# Reshaping a nanobody against a DUF2187 protein

The target is a DUF2187 domain-containing protein from Lactobacillales, possibly just one domain of it.

Target sequence: MEIVDYLAKRVKIVSIENKIWIGRVSDYTTSADNDDEGEYICITPESGKLQGQPVVFYPNEIKKIELI

Starting nanobody: QVQLQESGGGLVQAGGSLKLSCTASGLTFSNYALGWFRQIARKKREFVASIFKNGRYSNYLDSVKGRFIISRDDAKNTLYLQMNSLKPEDTAVYYCAARERSRGGIEAEDYDYWGQGTQVTVSS

A model of the two together, with the target as the first chain:
Amino acid sequence: MEIVDYLAKRVKIVSIENKIWIGRVSDYTTSADNDDEGEYICITPESGKLQGQPVVFYPNEIKKIELI
Amino acid sequence: QVQLQESGGGLVQAGGSLKLSCTASGLTFSNYALGWFRQIARKKREFVASIFKNGRYSNYLDSVKGRFIISRDDAKNTLYLQMNSLKPEDTAVYYCAARERSRGGIEAEDYDYWGQGTQVTVSS
Repeated sequence: MEIVDYLAKRVKIVSIENKIWIGRVSDYTTSADNDDEGEYICITPESGKLQGQPVVFYPNEIKKIELI
Repeated sequence: QVQLQESGGGLVQAGGSLKLSCTASGLTFSNYALGWFRQIARKKREFVASIFKNGRYSNYLDSVKGRFIISRDDAKNTLYLQMNSLKPEDTAVYYCAARERSRGGIEAEDYDYWGQGTQVTVSS
């Protein structure tokens, strides 16, 4: 998947923990900017325990991501 | 053999500060996401804070955000929790935890290794 394509979009993520995260993708970091340790996105969840905090997702932490 | 050990707990007056530490043997923290949980008697361990493997992001329980600061020093194989503006509601046993992932989880079941716990008691 190309996680950069979700930047600034509202998404639903099903994580590898089988948790559902809903929020806007607020940041994208390239692997190069992450010391070659992989690219990731941040979402800002709309609800739940981490509402309003940036939550990082690497591609291998995402079971499913979809625009909503 | 993996062992995580917390220290720095104790009795403190409301409004005061404590700094918890957690060190590990048999485990290199730089390969792990790390977290702090707390437990009040007979309740489930409650998420307090987590810090990503690379140290760039941290997440907090809403009631401690702005008062507690999680940090890591991978050169010393040590995790910290700076606790400021302590309230009686913060009284609990605090646990250090490590997860073989880049992102910390918010549930106790997400973590692979645990410390023994350190008591923090905040008097009014």

The site combines hydrophobic strand residues (W21, Y40, V56, F57) with acidic neighbours (E17, D35, E37, E61) and two lysines (K19, K49).

Nothing here is measured: all structures and effects are predicted. Numbering is sequential along each chain, with no antibody scheme. Every substitution is in the nanobody, and each step is compared with the parent sequence, the best design so far.

## Y57V + R101F + E107P

Does Y57V + R101F + E107P weaken binding? Yes, predicted binding falls sharply. In the parent sequence, Y57 hydrogen-bonds to target D27 and rests against Y40, C42 and V56. Binder R101 touches target I16, and E107 pairs with both lysines. The variant cannot be placed reliably, so its contacts are unknown.

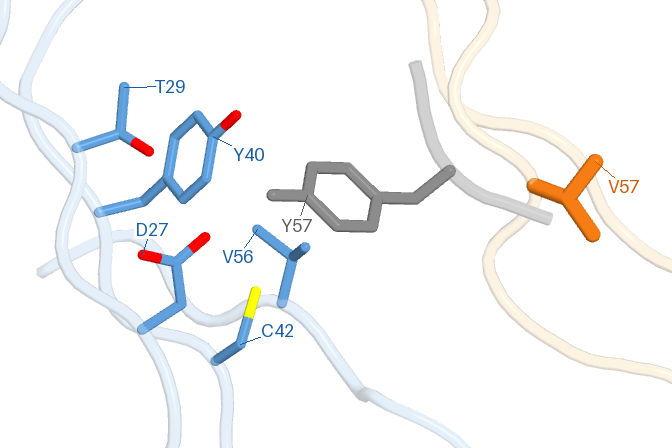
Y57V overlaid on the earlier pose, with the old side chain gray, the new one orange and target residues including D27, Y40 and V56 blue. These views use one predicted model apiece and draw its polar contacts as dashes; a bond that most other predictions lack is treated as absent in the text.

## N54R

Does N54R make the nanobody stickier? No, it is predicted to be about equally sticky, and is not kept. This CDR2 position exchanges a hydrogen bond to target N34 for a salt bridge with E37, plausibly an even trade.

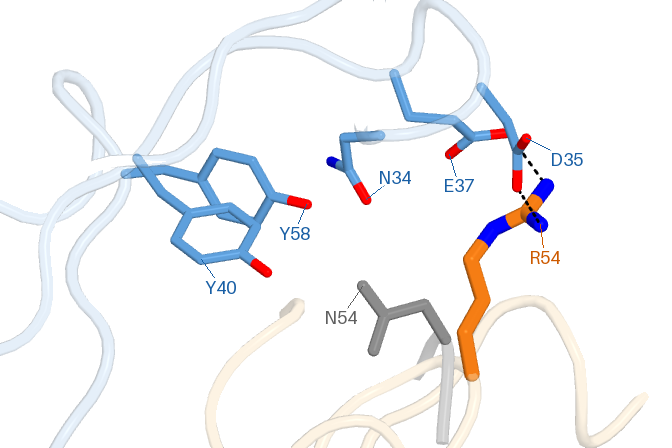
N54R near target N34, D35 and E37.

## Y57R

Should we worry that Y57R wrecks binding? Yes, binding is predicted to worsen greatly, and no reliable pose emerges. Arginine might seem a good partner for target D27, but it probably cannot replace the ring's fit against Y40, C42 and V56.

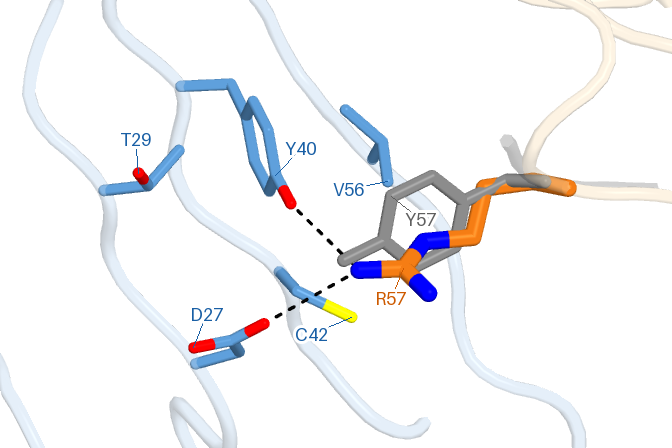
Y57R near target D27, Y40 and V56.

## I106P

Does I106P weaken binding? No, it is predicted to strengthen it, and joins the parent sequence. This CDR3 position keeps its contacts with target K49 and L50 but leaves K19, while the binder's framework F47 reaches L50. Proline may help by restricting the loop's shape.

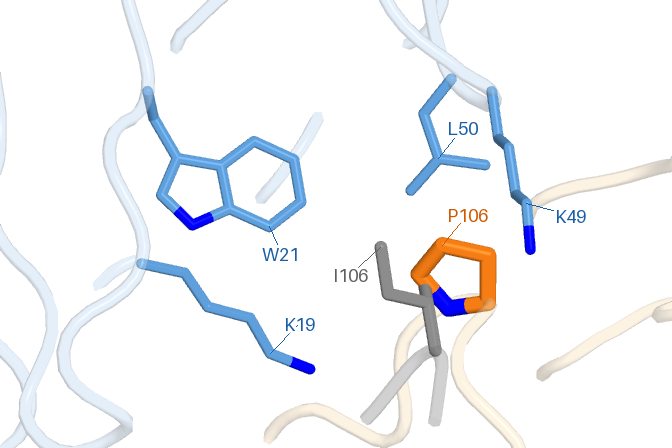
I106P beside target K19, K49 and L50.

## A33L + R103T + G104A

Does A33L + R103T + G104A make the binder stickier? Yes, much stickier in the prediction, and all three carry forward. T103 gives up arginine's salt bridges to target E17 and E61, yet still hydrogen-bonds to the V56 backbone and touches F57. A104 newly grazes target W21, L50 and V55, while position 33 in CDR1 makes no lasting contact either way.

Elsewhere, binder F52 and N54 gain contacts with target Y40. The loops may seat better, though no single substitution can claim the gain.

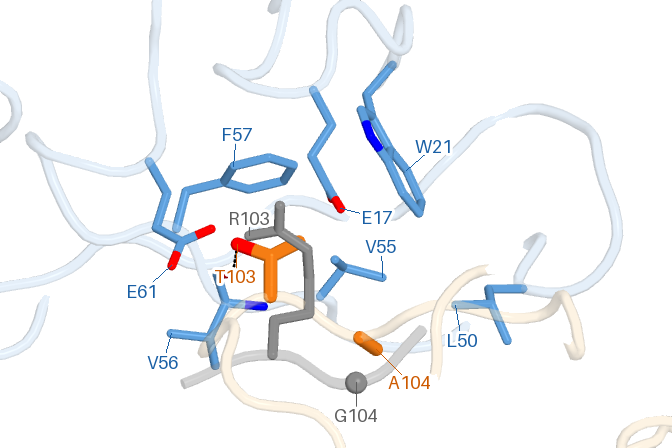
R103T + G104A near target W21, V56 and F57.

## R101W + T103Y + P106D

Is R101W + T103Y + P106D cause for worry? Yes, predicted binding is far worse. W101 and D106 keep their predecessors' neighbours, and Y103 reaches further, hydrogen-bonding to target S15 and E17. However, binder N54 loses its bonds to target N34 and Y40. Extra bulk or the loss of proline may unsettle the fit.

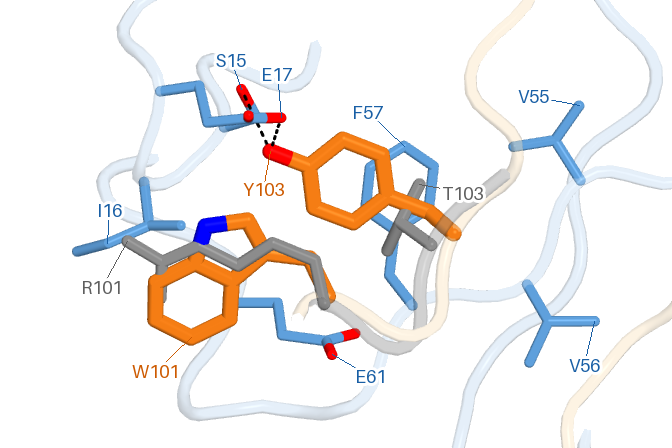
T103Y + R101W near target S15, E17 and E61.

## N31R + L33D + N54R

Does N31R + L33D + N54R weaken binding? Yes, by a large predicted margin. R54 trades hydrogen bonds to target N34 and Y40 for a salt bridge with E37. Neither CDR1 position holds the target before or after, but binder F52 loses target Y40 and Y58. Since N54R alone is roughly neutral earlier, an indirect CDR1 effect seems plausible.

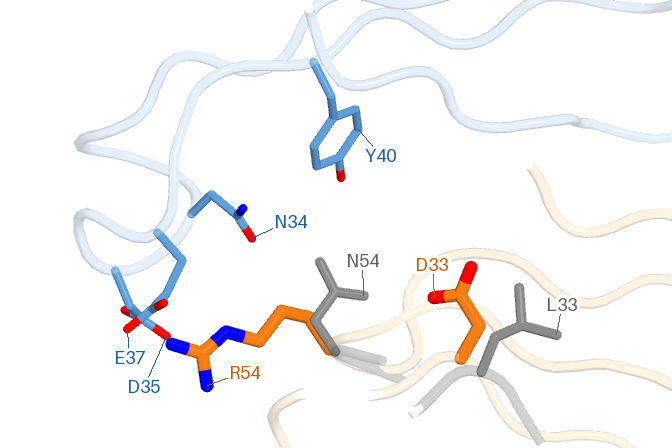
N54R + L33D with target N34, E37 and Y40.

## N54R + S58P + G105V

Does N54R + S58P + G105V make the binder stickier? Yes, it is predicted to, and this becomes the parent sequence. R54 keeps the hydrogen bond to target N34 and adds salt bridges to D35 and E37, matching that loop's negative charge. V105 lies against target K19 and W21, where glycine has no lasting contact. Position 58 still only brushes target Q53. Both charge pairing and added packing could contribute.

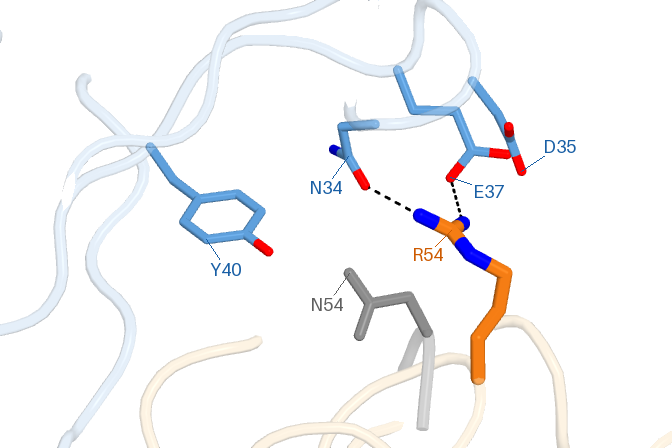
N54R beside target N34, D35 and E37.

## F52I + R101I + V105F

Might F52I + R101I + V105F wreck binding? Yes, a steep drop is predicted. I52 keeps target V56 but loses Y40 and Y58, both reached by the phenylalanine ring. I101 cannot form arginine's salt bridge with target E17, and the larger F105 finds no new partners.

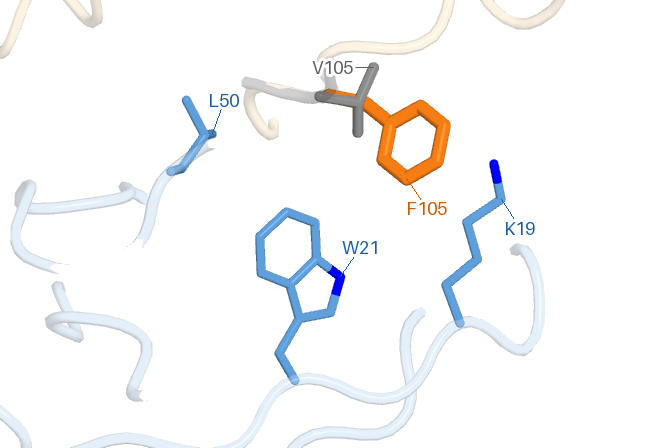
V105F near target K19, W21 and L50.

## T103P

Does T103P weaken binding? No, predicted binding looks unaffected, and the parent sequence stays. Proline retains target F57 but loses W21 and the hydrogen bonds to E61 and the V56 backbone. Those bonds may be dispensable, or loop rigidity may compensate.

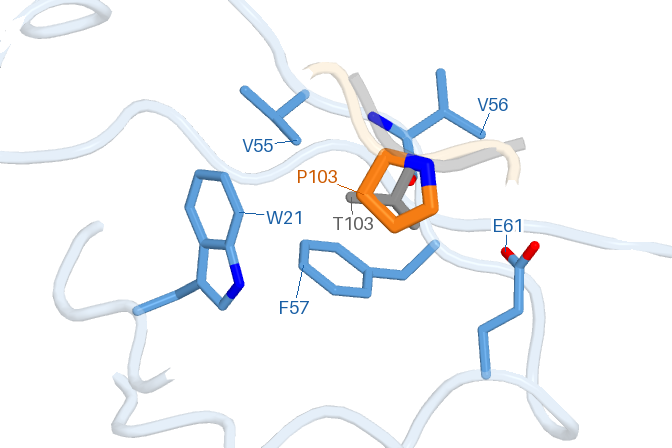
T103P near target V56, F57 and E61.

## F52V + R54N + R56Q

Is the binder stickier with F52V + R54N + R56Q? No, it is modelled as far less sticky. V52 loses target Y40 and Y58, and N54 gives up the salt bridges to D35 and E37. Q56 preserves a hydrogen bond to target Y40, making the other two substitutions likelier causes.

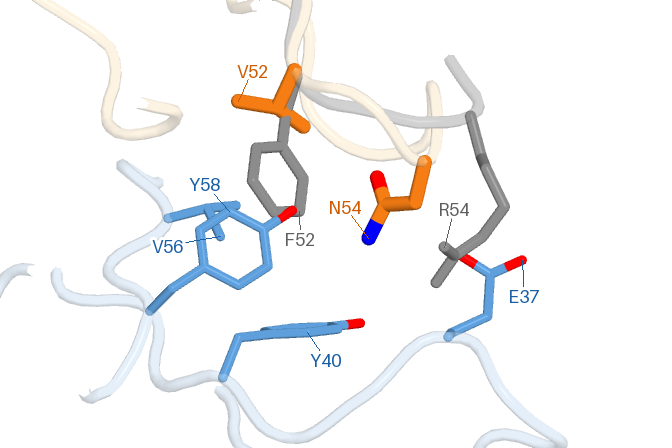
R54N + F52V near target E37, Y40 and Y58, with the old binder overlaid on the new pose.

## R54Q + A104K + E107D

Should R54Q + A104K + E107D worry us? Yes, binding is expected to suffer badly. Q54 offers just a hydrogen bond to target D35 in place of two salt bridges, while D107 still pairs with target K19. K104 brings a charge near the target's hydrophobic W21, L50 and V55, where shedding water is probably costly.

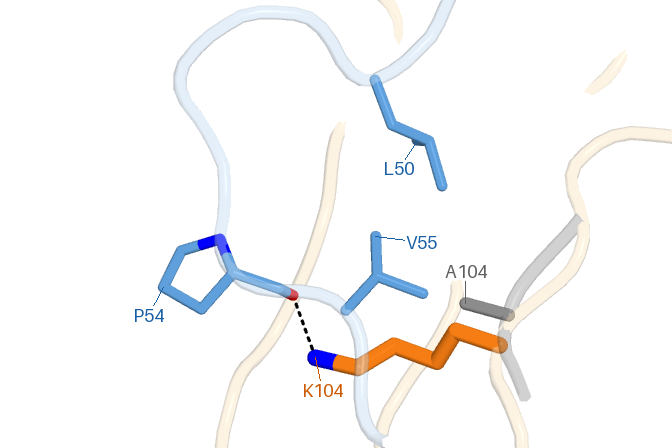
A104K beside target L50, P54 and V55.

## R54N + T103S + P106I

Does R54N + T103S + P106I weaken binding? Yes, the prediction says it does. N54 only grazes target D35, and S103 keeps target F57 without threonine's hydrogen bonds or W21 contact. I106 touches the same residues as proline, but may leave the loop looser.

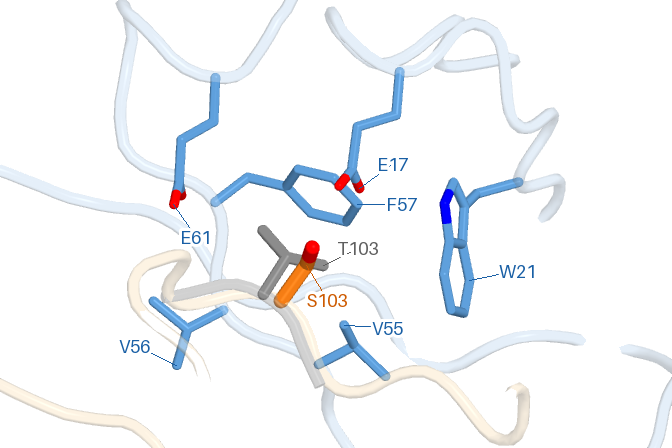
T103S near target W21, F57 and E61.

## Y57V + S102K + V105F

Does Y57V + S102K + V105F make the binder stickier? No, it is computed to be much less sticky. V57 loses target D27, Y40 and C42, and K102 loses serine's hydrogen bonds to target E61. F105 stays on target W21 but exchanges K19 for E17. The result fits an important role for the tyrosine without isolating it.

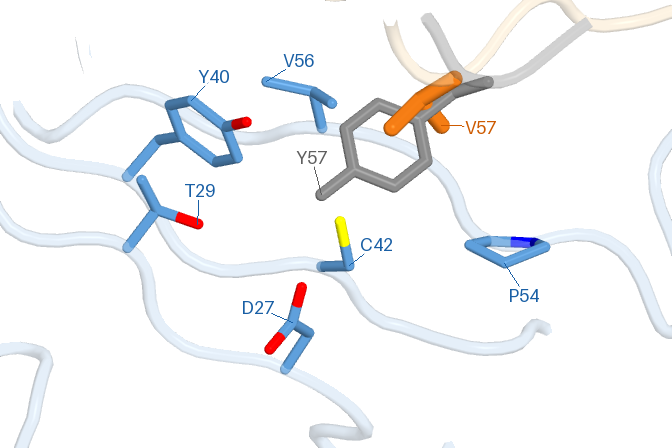
Y57V near target D27, Y40 and C42.

## F52L + T103Y + P106D

Should we fear for binding with F52L + T103Y + P106D? Yes, it is predicted to worsen. L52 loses target Y40 and Y58, just as isoleucine and valine do, and D106 loses target L50. Y103 again gains target S15 and E17, but a wider footprint there does not rescue the combination.

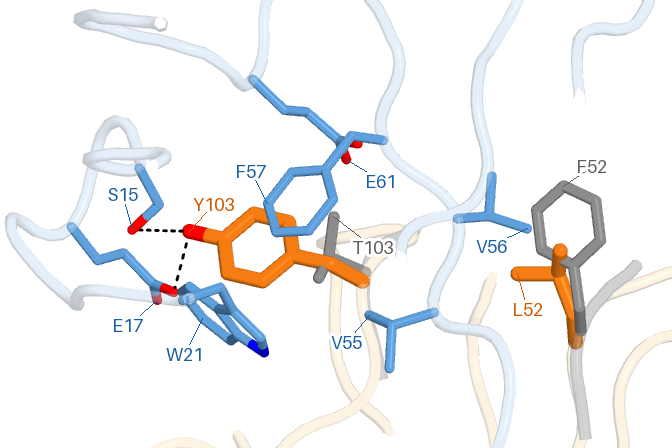
T103Y + F52L with target E17, W21 and V56.

## R54N + T103S + A104G

Does R54N + T103S + A104G weaken binding? Yes, modelled binding declines. N54 again forfeits the salt bridges to target D35 and E37, and S103 retains only target F57. G104 grazes the same residues as alanine, though it may add unhelpful flexibility.

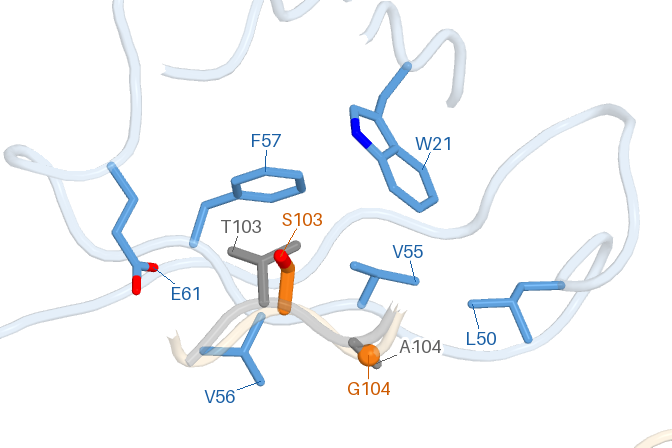
T103S + A104G near target W21, V55 and F57.

## A33L + N54R + S58P + R103T + G104A + G105V + I106P

The best design carries these seven substitutions. It is predicted to bind far better than the start, with a confidently modelled interface.

Final sequence: QVQLQESGGGLVQAGGSLKLSCTASGLTFSNYLLGWFRQIARKKREFVASIFKRGRYPNYLDSVKGRFIISRDDAKNTLYLQMNSLKPEDTAVYYCAARERSTAVPEAEDYDYWGQGTQVTVSS

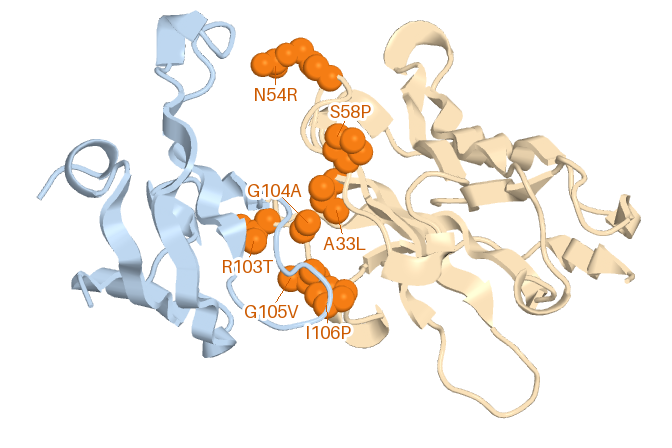
The final complex, with the target pale blue, the binder pale orange and substituted side chains as orange spheres.

## What this target wants

In CDR2, the predictions favor aromatic rings: Y57 against target D27, Y40, C42 and V56, and F52 across target Y40, V56 and Y58. The case for Y57 is firmer, since F52 changes only in combinations. Binder R54 suits the acidic loop at target D35 and E37, although it brings no clear gain alone.

In CDR3, they favor compact residues at 103 to 106, facing target W21, L50 and F57: threonine or proline, then alanine, valine and proline. Around these, binder R101, S102 and E107 supply polar partners for target E17, E61 and K19, respectively.

The predictions argue against removing either CDR2 ring. Judging only from combined substitutions, they also disfavor neutralizing R54, placing bulky aromatics at 101, 103 or 105, and adding charge at 33, 104 or 106.